# Fitting a minibinder to a Sel1 repeat protein

How does a binder cover a surface where hydrophobic side chains lie among charged ones? Burying the former is favorable, but stripping water from the latter is costly unless they find new partners. An 84-residue minibinder faces this problem on a largely helical, arginine-rich site of a Sel1 repeat family protein from a Thermoleophilaceae bacterium.

Target sequence: MRPSALSVLCATALLLGLSGCGREEPAVLSPACREGSGPVLRALRQAPSPVSLDGTPLSSCLRDAGDGGDLRDVGIGYLDAASTLATAAEKDPRGREALRLGYLIGAAHRGASSDQGPASEMVRRLDNEATRADKGSAAFRRGERAGQRGG

Starting binder: MLEELLKLSPKEFLDYLDKKQAEMIKALKNNPNASKEEKRKAAEEFAKEQRKIRREYIKKHPEMEEILFLYENISEEIAKRVLD

The predicted pose of the binder on its target:
């Protein structure tokens, strides 16, 4: 008696089952991520409490930017916010703006931690802005920890 | 001169670009004899020269294309805002 067609079907089903478990859902960038520095600065008033743009964490905006145009738009908003905060932090190194800058930096590092491409350039530039602040201050470090944990 | 730049690693090349950008901004901000329009035109000529250099670097380092386009878009926006 020849082997049944059932035996062949069982082997095929096992191979197909293995390939189906690894599929990731597509990332969708929230429109709030692309609205420039104003909303970013307003949301950062909540730091060190968790900061979001219409429900989207700052780190998610970097992670979910699916193409270079999205990342540029997010990046310009974050960099303009960082520049504004760094200017204020130069004048008041232990103030609220130093904390908010630290938060933005920490959230950006969180968001880019899985990406070695264009998001790394964003992080590099944000880190450069942060050199204008006293990164050793308690305010900056508290913000940075909060952003790294939940930004 | 360009040939030496094309040999730089990506990190070294980004450091080079940052240095040249900072030198341009400092030179133009500290020039009391230039009008705002003259400073804007000088920044545009600098940007044109830097775009040529980045395009040649991309030919040798095609993996850097998206990073350097992002660099370009952000750097030129920053210069515009700082010199305004």
């Amino acid at each position: 008696m020849r082997p049944s067609a059932l035996s062949v079907l069982c082997a095929t089903a096992l191979l197909l089952g293995l390939s189906g478990c690894g599929r990731e859902e597509p990332a969708v960038l929230s429109p709030a991520c692309r609205e420039g520095s104003g909303p970013v600065l307003r949301a950062l008033r909540q730091a060190p409490s968790p900061v979001s743009l219409d429900g989207t964490p700052l780190s998610s905006c970097l992670r979910d930017a699916g193409d270079g145009g999205d990342l540029r738009d997010v990046g310009i908003g974050y960099l303009d916010a960082a520049s504004t905060l760094a200017t204020a932090a130069e004048k008041d190194p232990r103030g609220r703006e130093a904390l908010r800058l630290g938060y933005l930096i920490g959230a950006a590092h969180r968001g880019a931690s899985s990406d070695q491409g264009p998001a790394s350039e964003m992080v590099r530039r944000l880190d450069n802005e942060a050199t204008r602040a006293d990164k050793g201050s308690a305010a900056f470090r508290r913000g940075e920890r909060a952003g790294q944990r939940g930004g | 001169m360009l040939e030496e730049l094309l040999k730089l690693s990506p990190k070294e090349f980004l450091d080079y670009l940052d240095k040249k950008q900072a030198e341009m901004i400092k030179a133009l901000k500290n020039n009391p004899n230039a009008s705002k329009e003259e400073k804007r035109k000088a920044a545009e000529e600098f940007a044109k020269e830097q775009r040529k250099i980045r395009r040649e670097y991309i030919k040798k380092h095609p993996e850097m294309e998206e990073i350097l386009f992002l660099y370009e878009n952000i750097s030129e926006e920053i210069a515009k805002r700082v010199l305004d």

All structures and outcomes here come from computation, not measurement. Each round alters the parent, the best design so far, and is judged against it. Residues belong to the binder unless identified as the target's.

## Round 1: Ile74Val

Q: Ile74, on helix 4, rests against target Arg125. Is the Ile74Val variant predicted to bind more strongly?

A: No, it is predicted to bind far more weakly, with no reliable placement on the target. Valine is one carbon smaller and may leave a gap.

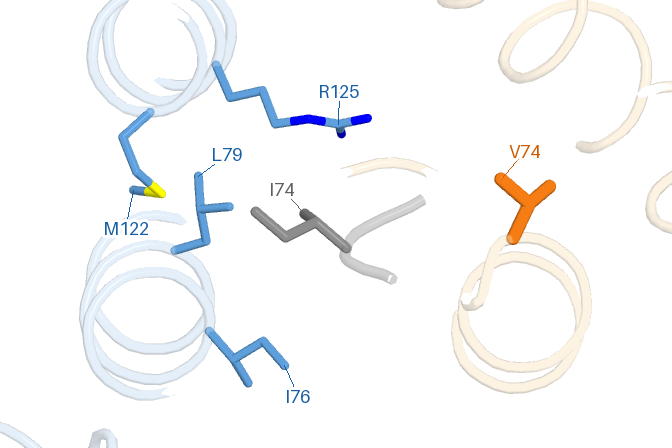
Ile74Val is overlaid on the parent's pose, with the old side chain gray, the new one orange, and target Ile76, Leu79, Met122 and Arg125 blue. Dashes in these pictures mark polar contacts in a single prediction; some don't hold up in repeat predictions, and the text doesn't count them.

## Round 2: Leu14Ala, Asp18Asn, Glu66Tyr, Ile74Lys

Q: On helix 2, Leu14 touches target Arg124 and Asp18 forms a salt bridge with it. On helix 4, Glu66 meets target Pro118 and Ile74 meets target Arg125. Do these substitutions weaken the interaction?

A: Yes, the modelled interaction weakens greatly, and no dependable complex emerges. Removing a negative charge and adding a positive one near arginines may contribute, though the effects cannot be separated.

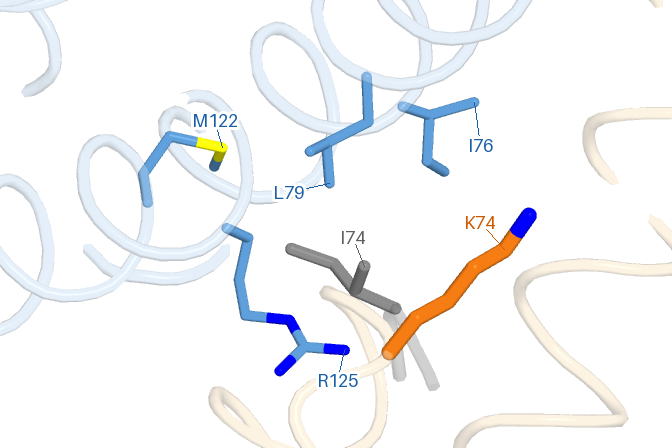
Ile74Lys is shown with target Ile76, Leu79, Met122 and Arg125.

## Round 3: Leu70Phe, Ile74Leu

Q: Leu70, on helix 4, sits among target Leu71, Arg72, Pro118 and Glu121, while Ile74 contacts target Arg125. Is binding impaired by Leu70Phe with Ile74Leu?

A: Not at all; predicted binding is enhanced, and this becomes the parent. Phe70 keeps the old contacts and adds target Met122, while Leu74 spans target Arg72, Ile76 and Arg125. Asp15 gains a salt bridge to target Arg124, and Asn73 a hydrogen bond to target Arg72. Together the new side chains probably fill the site better.

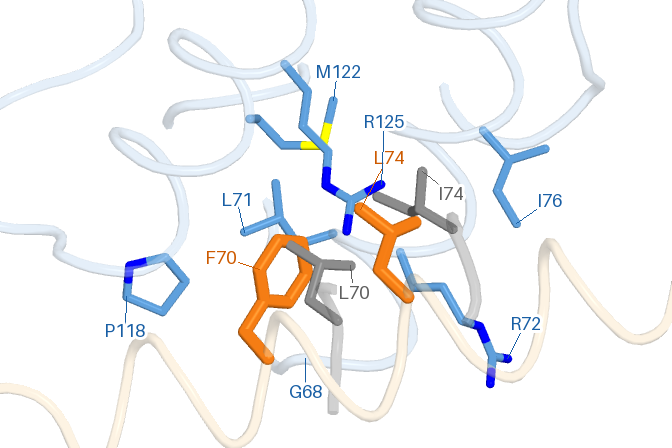
Leu70Phe and Ile74Leu appear among target Leu71, Arg72, Ile76, Pro118, Met122 and Arg125.

## Round 4: Phe70Val, Tyr71Asp, Leu74Gln, Ile78Met

Q: Phe70 and Leu74 cover the patch around target Met122 and Ile76. On the same helix, Tyr71 touches target Arg125 and Ile78 touches target Ile76. Is a variant replacing all four predicted to bind more strongly?

A: No, computed binding is far weaker, and the binder's position is uncertain. Shrinking Phe70 while making Leu74 polar plausibly removes much of the hydrophobic contact.

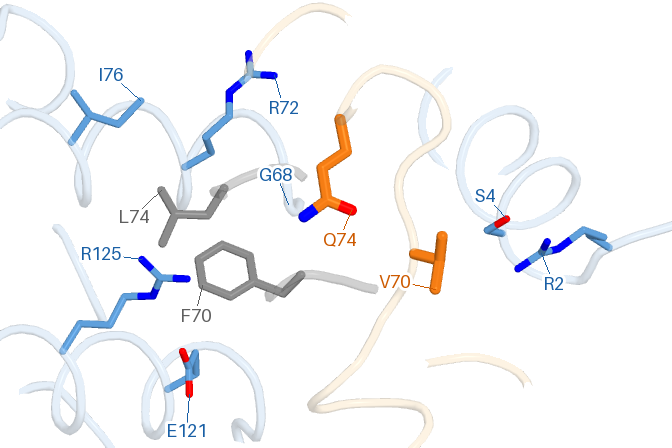
Phe70Val and Leu74Gln are overlaid on the parent's pose, with target Arg72, Ile76, Glu121 and Arg125.

## Round 5: Ile78Leu

Q: Ile78 lies against target Ile76. Does Ile78Leu weaken the interaction?

A: No, the predicted interaction is essentially unaffected, and the parent stays. Leu78 only grazes target Ile76, Leu79 and Arg125, and Asp15 loses its bridge to target Arg124. Such light contact seems to accommodate either isomer.

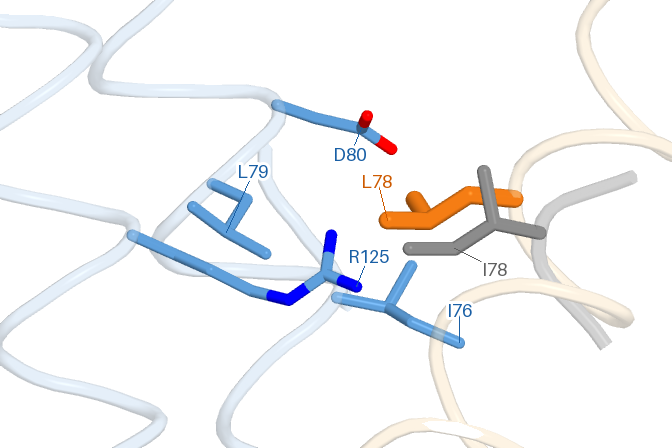
Ile78Leu is shown with target Ile76, Leu79, Asp80 and Arg125.

## Round 6: Asp15Glu, Ile53Val, Tyr71Phe, Leu74Asp

Q: Asp15, on helix 2, pairs with target Arg124, while Ile53, on helix 3, makes no lasting target contact. Tyr71 and Leu74 share target Arg125, and Leu74 also meets target Arg72 and Ile76. Is binding impaired by these substitutions?

A: Yes, predicted binding is severely impaired, with no trustworthy arrangement of the chains. Burying a charge at position 74 is one suspect among the four changes.

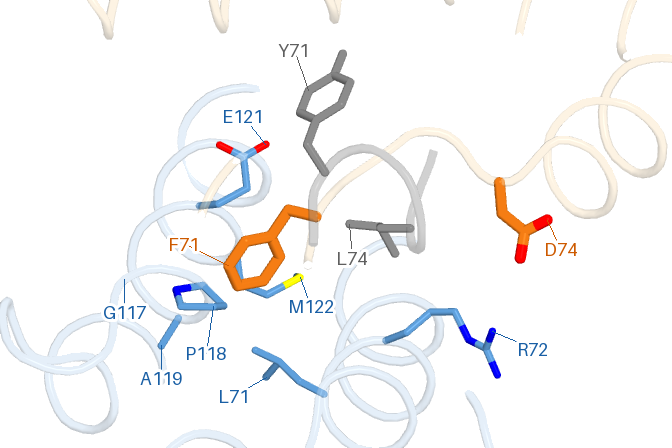
Leu74Asp and Tyr71Phe are overlaid on the parent's pose, with target Arg72, Pro118, Glu121 and Met122.

## Round 7: Asn73Ser

Q: Asn73, on helix 4, hydrogen-bonds to target Arg72 and the backbone of target Gly68. Is the Asn73Ser variant predicted to bind more strongly?

A: Yes, it is expected to bind more strongly and becomes the parent. Ser73 keeps only the bond to target Arg72. Asp15 loses its salt bridge, and Leu74 its contact with target Arg72. A smaller polar side chain may fit more easily, but the contacts do not explain the gain.

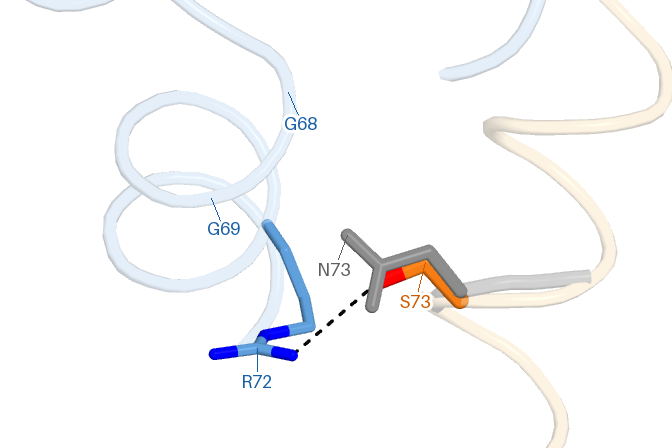
Asn73Ser appears beside target Gly68, Gly69 and Arg72.

## Round 8: Leu74Asp

Q: Leu74 now nestles against target Ile76, Leu79 and Arg125. Does Leu74Asp weaken the interaction?

A: Yes, the computed interaction weakens sharply, leaving no convincing binding mode. The nearby arginine apparently cannot compensate for putting a short, charged side chain against hydrophobic ones.

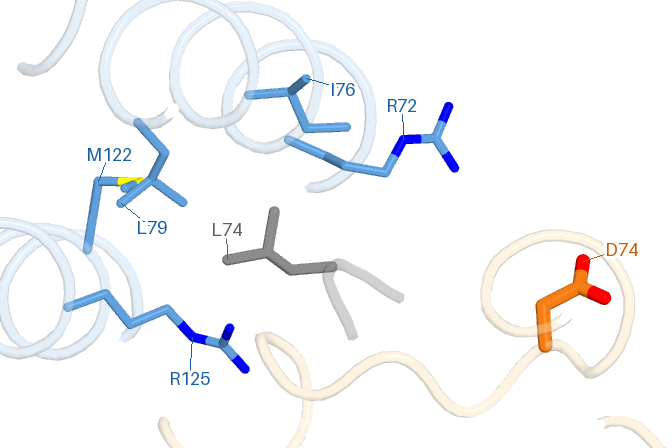
Leu74Asp is overlaid on the parent's pose, with target Ile76, Leu79 and Arg125.

## Round 9: Leu14Ala, Asp18Glu, Ile67Val, Phe70Trp

Q: Leu14 and Asp18 engage target Arg124, Ile67 on helix 4 touches target loop residue Gly117, and Phe70 fills the patch around target Pro118 and Met122. Is binding impaired by resizing all four?

A: Yes, modelled binding is badly impaired, and the binder cannot be placed reliably. Tryptophan may be too bulky, or alanine and valine too small; this round cannot tell.

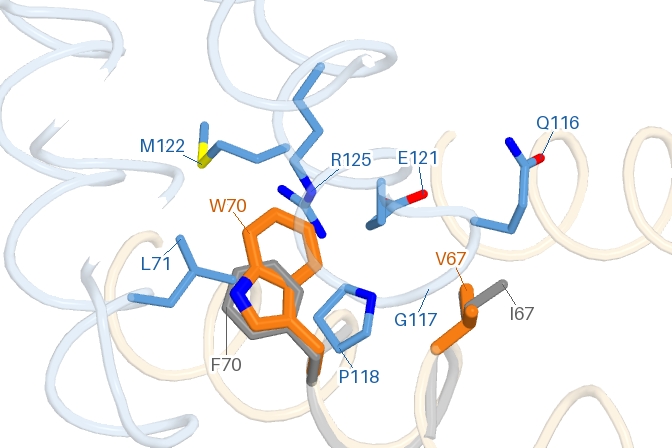
Phe70Trp and Ile67Val are overlaid on the parent's pose, with target Gly117, Pro118, Glu121 and Met122.

## Round 10: Ser73Met, Ser75Asn, Glu77Lys, Arg81Glu

Q: Along helix 4, Ser73 and Ser75 hydrogen-bond to target Arg72 and Arg125, respectively. Glu77 lies against target Arg72 and Ile76, and Arg81 against target Ile76. Is this variant predicted to bind more strongly?

A: No, it is predicted to bind much more weakly, without a well-defined complex. The serines' hydrogen bonds may be lost, while Lys77 could repel target Arg72, and Glu81 target Asp80.

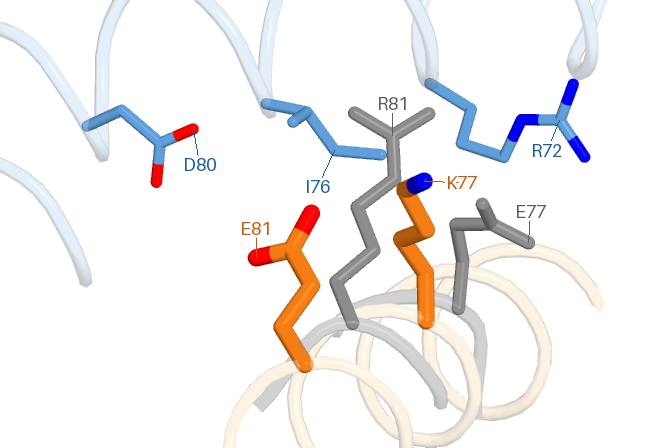
Glu77Lys and Arg81Glu are shown with target Arg72, Ile76 and Asp80.

## Round 11: Tyr71Phe

Q: Tyr71 leans on target Arg125. Does Tyr71Phe, which removes only a hydroxyl, weaken the interaction?

A: Yes, it greatly weakens the predicted interaction. Yet Phe71 still touches target Arg125, Asp15 regains its salt bridge, and Leu74 again meets target Arg72. These contacts leave the loss unexplained, though the charged surroundings may favor a polar group.

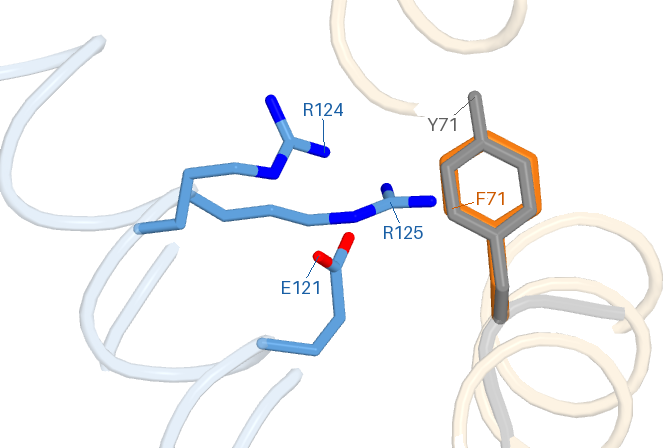
Tyr71Phe appears with target Glu121, Arg124 and Arg125.

## Round 12: Asp18Asn

Q: Asp18 forms a salt bridge with target Arg124. Is binding impaired by Asp18Asn?

A: Yes, computed binding is heavily impaired, and no credible placement remains. Asparagine is similar in shape but neutral, suggesting that the charge itself matters.

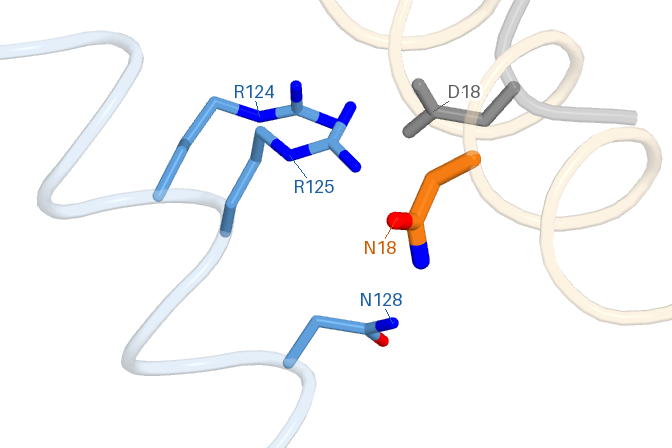
Asp18Asn is shown with target Arg124, Arg125 and Asn128.

## Round 13: Asn33Gly

Q: Asn33 sits in a loop with no persistent target contact. Is the Asn33Gly variant predicted to bind more strongly?

A: No, it is expected to bind more weakly. Gly33 also stays out of the interface, while Asp18 gains a hydrogen bond to target Asn128 and Ile67 touches target Glu121. The contacts offer no explanation; glycine's flexibility might loosen the fold.

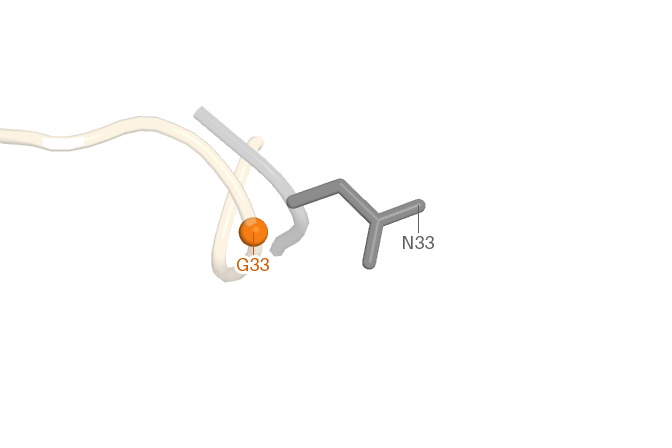
Asn33Gly is shown with no target residue near enough to draw.

## Round 14: Asp15Arg, Glu66Asp, Tyr71Glu, Ile78Leu

Q: Asp15 brushes target Arg124, Glu66 contacts target Pro118, Tyr71 rests on target Arg125, and Ile78 skims target Ile76, Leu79 and Arg125. Do these substitutions weaken the interaction?

A: No, the modelled interaction tightens, and all four are carried forward. Glu71 forms a salt bridge with target Arg125 and touches target Glu121, while Asp18 adds a hydrogen bond to target Asn128. Arg15 has no stable target partner, Asp66 only grazes target Pro118, and Leu78 keeps the same faint contacts. The new charge pair is a plausible cause, but no variant isolates it.

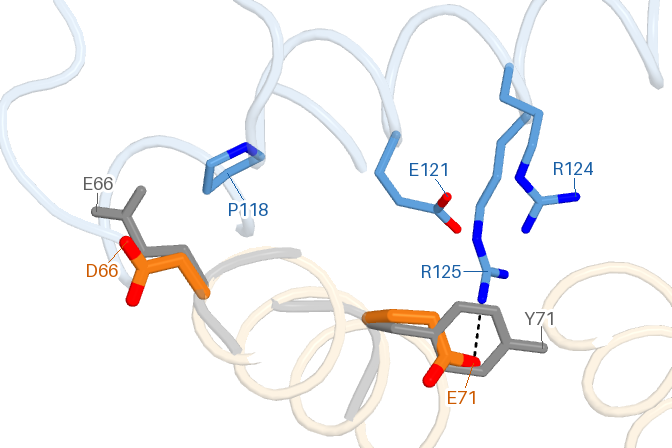
Tyr71Glu and Glu66Asp appear with target Pro118, Glu121, Arg124 and Arg125.

## Round 15: Leu78Tyr

Q: Leu78 lightly touches target Ile76, Leu79 and Arg125. Is binding impaired by Leu78Tyr?

A: Yes, predicted binding is greatly impaired. Tyr78 presses against target Ile76, Leu79 and Asp80, and Ile67 reaches target Glu121, but Glu71 loses its bridge to target Arg125. The bulky ring may disturb that pairing, costing more than the extra packing returns.

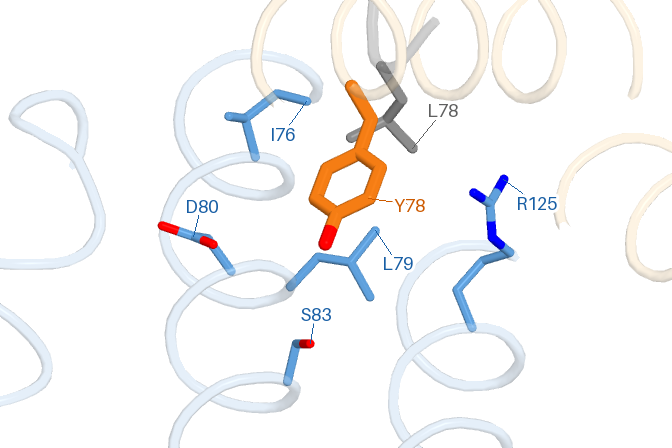
Leu78Tyr is shown with target Ile76, Leu79, Asp80 and Arg125.

## Round 16: Ile67Leu, Leu74His, Glu77Asp, Leu78Glu

Q: Ile67 meets target Gly117, and Glu77 meets target Arg72 and Ile76. Leu74 and, faintly, Leu78 touch target Ile76, Leu79 and Arg125. Is this variant predicted to bind more strongly?

A: No, computed binding is far weaker, and the binder's orientation is unresolved. Polar replacements for both leucines probably suit the hydrophobic patch poorly, though the other substitutions may contribute.

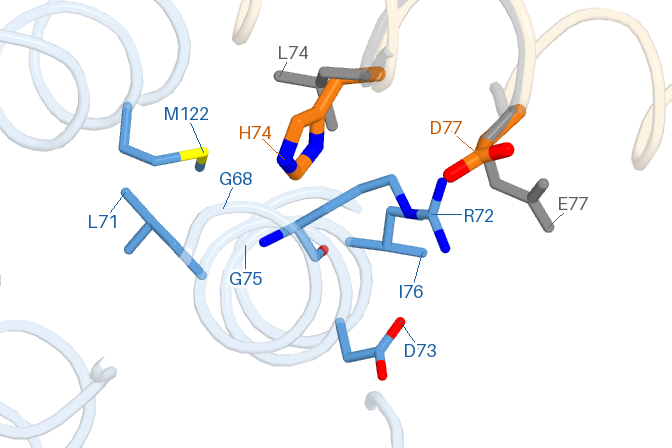
Leu74His and Glu77Asp are overlaid on the parent's pose, with target Arg72, Ile76 and Met122.

## Round 17: Arg81Met

Q: Arg81 lies against target Ile76. Does Arg81Met weaken the interaction?

A: Yes, the predicted interaction is much weaker. Met81 still touches target Ile76, and Asp66 now rests on target Pro118, so the contacts do not account for the drop. Charge may matter: Arg81 pairs with target Asp80 in the starting design, although the parent lacks that bridge.

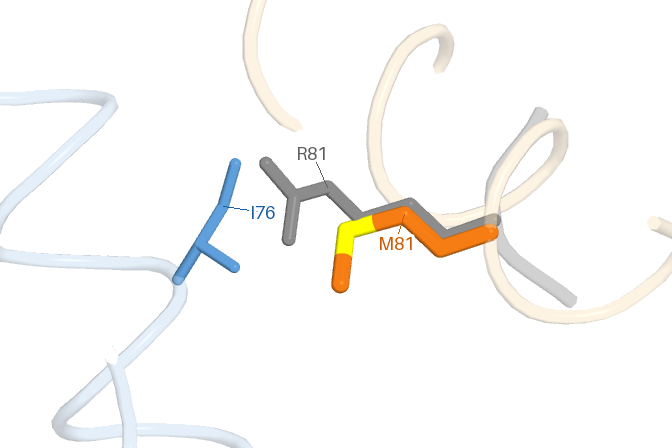
Arg81Met appears beside target Ile76.

## The resulting design

The best design comes from round 14 and is predicted to bind far better than the start, with a confidently modelled interface. It carries Asp15Arg, Glu66Asp, Leu70Phe, Tyr71Glu, Asn73Ser, Ile74Leu and Ile78Leu.

Final binder: MLEELLKLSPKEFLRYLDKKQAEMIKALKNNPNASKEEKRKAAEEFAKEQRKIRREYIKKHPEMEDILFFEESLSEELAKRVLD

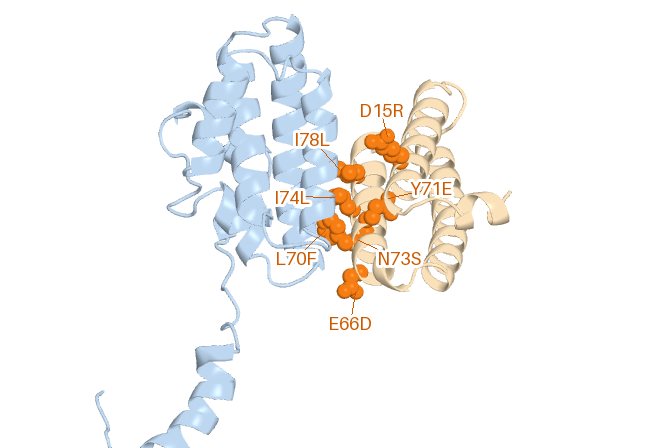
The final complex shows the target in pale blue and the binder in pale orange, with side chains that differ from the start as orange spheres.

## What this target wants

The predictions favor a hydrophobic center on helix 4: phenylalanine at 70 against target Leu71, Pro118 and Met122, and leucine at 74 against target Ile76, Leu79 and Arg125.

Around it, they favor polar partners for the target's arginines. Asp18 supplies a negative charge for target Arg124, with Leu14 alongside. Glu71 and Ser75 engage target Arg125, and the small Ser73 bonds to target Arg72. Single substitutions support Asp18, Ser73 and Arg81, whereas the gains with Phe70, Leu74 and Glu71 come only in combinations.

The predictions argue against valine or polar residues at 74, neutralizing 18 or 81, phenylalanine at 71, glycine at 33, and a bulky tyrosine at 78, where leucine or isoleucine suffices. They favor close packing that leaves the surrounding charge pairs intact.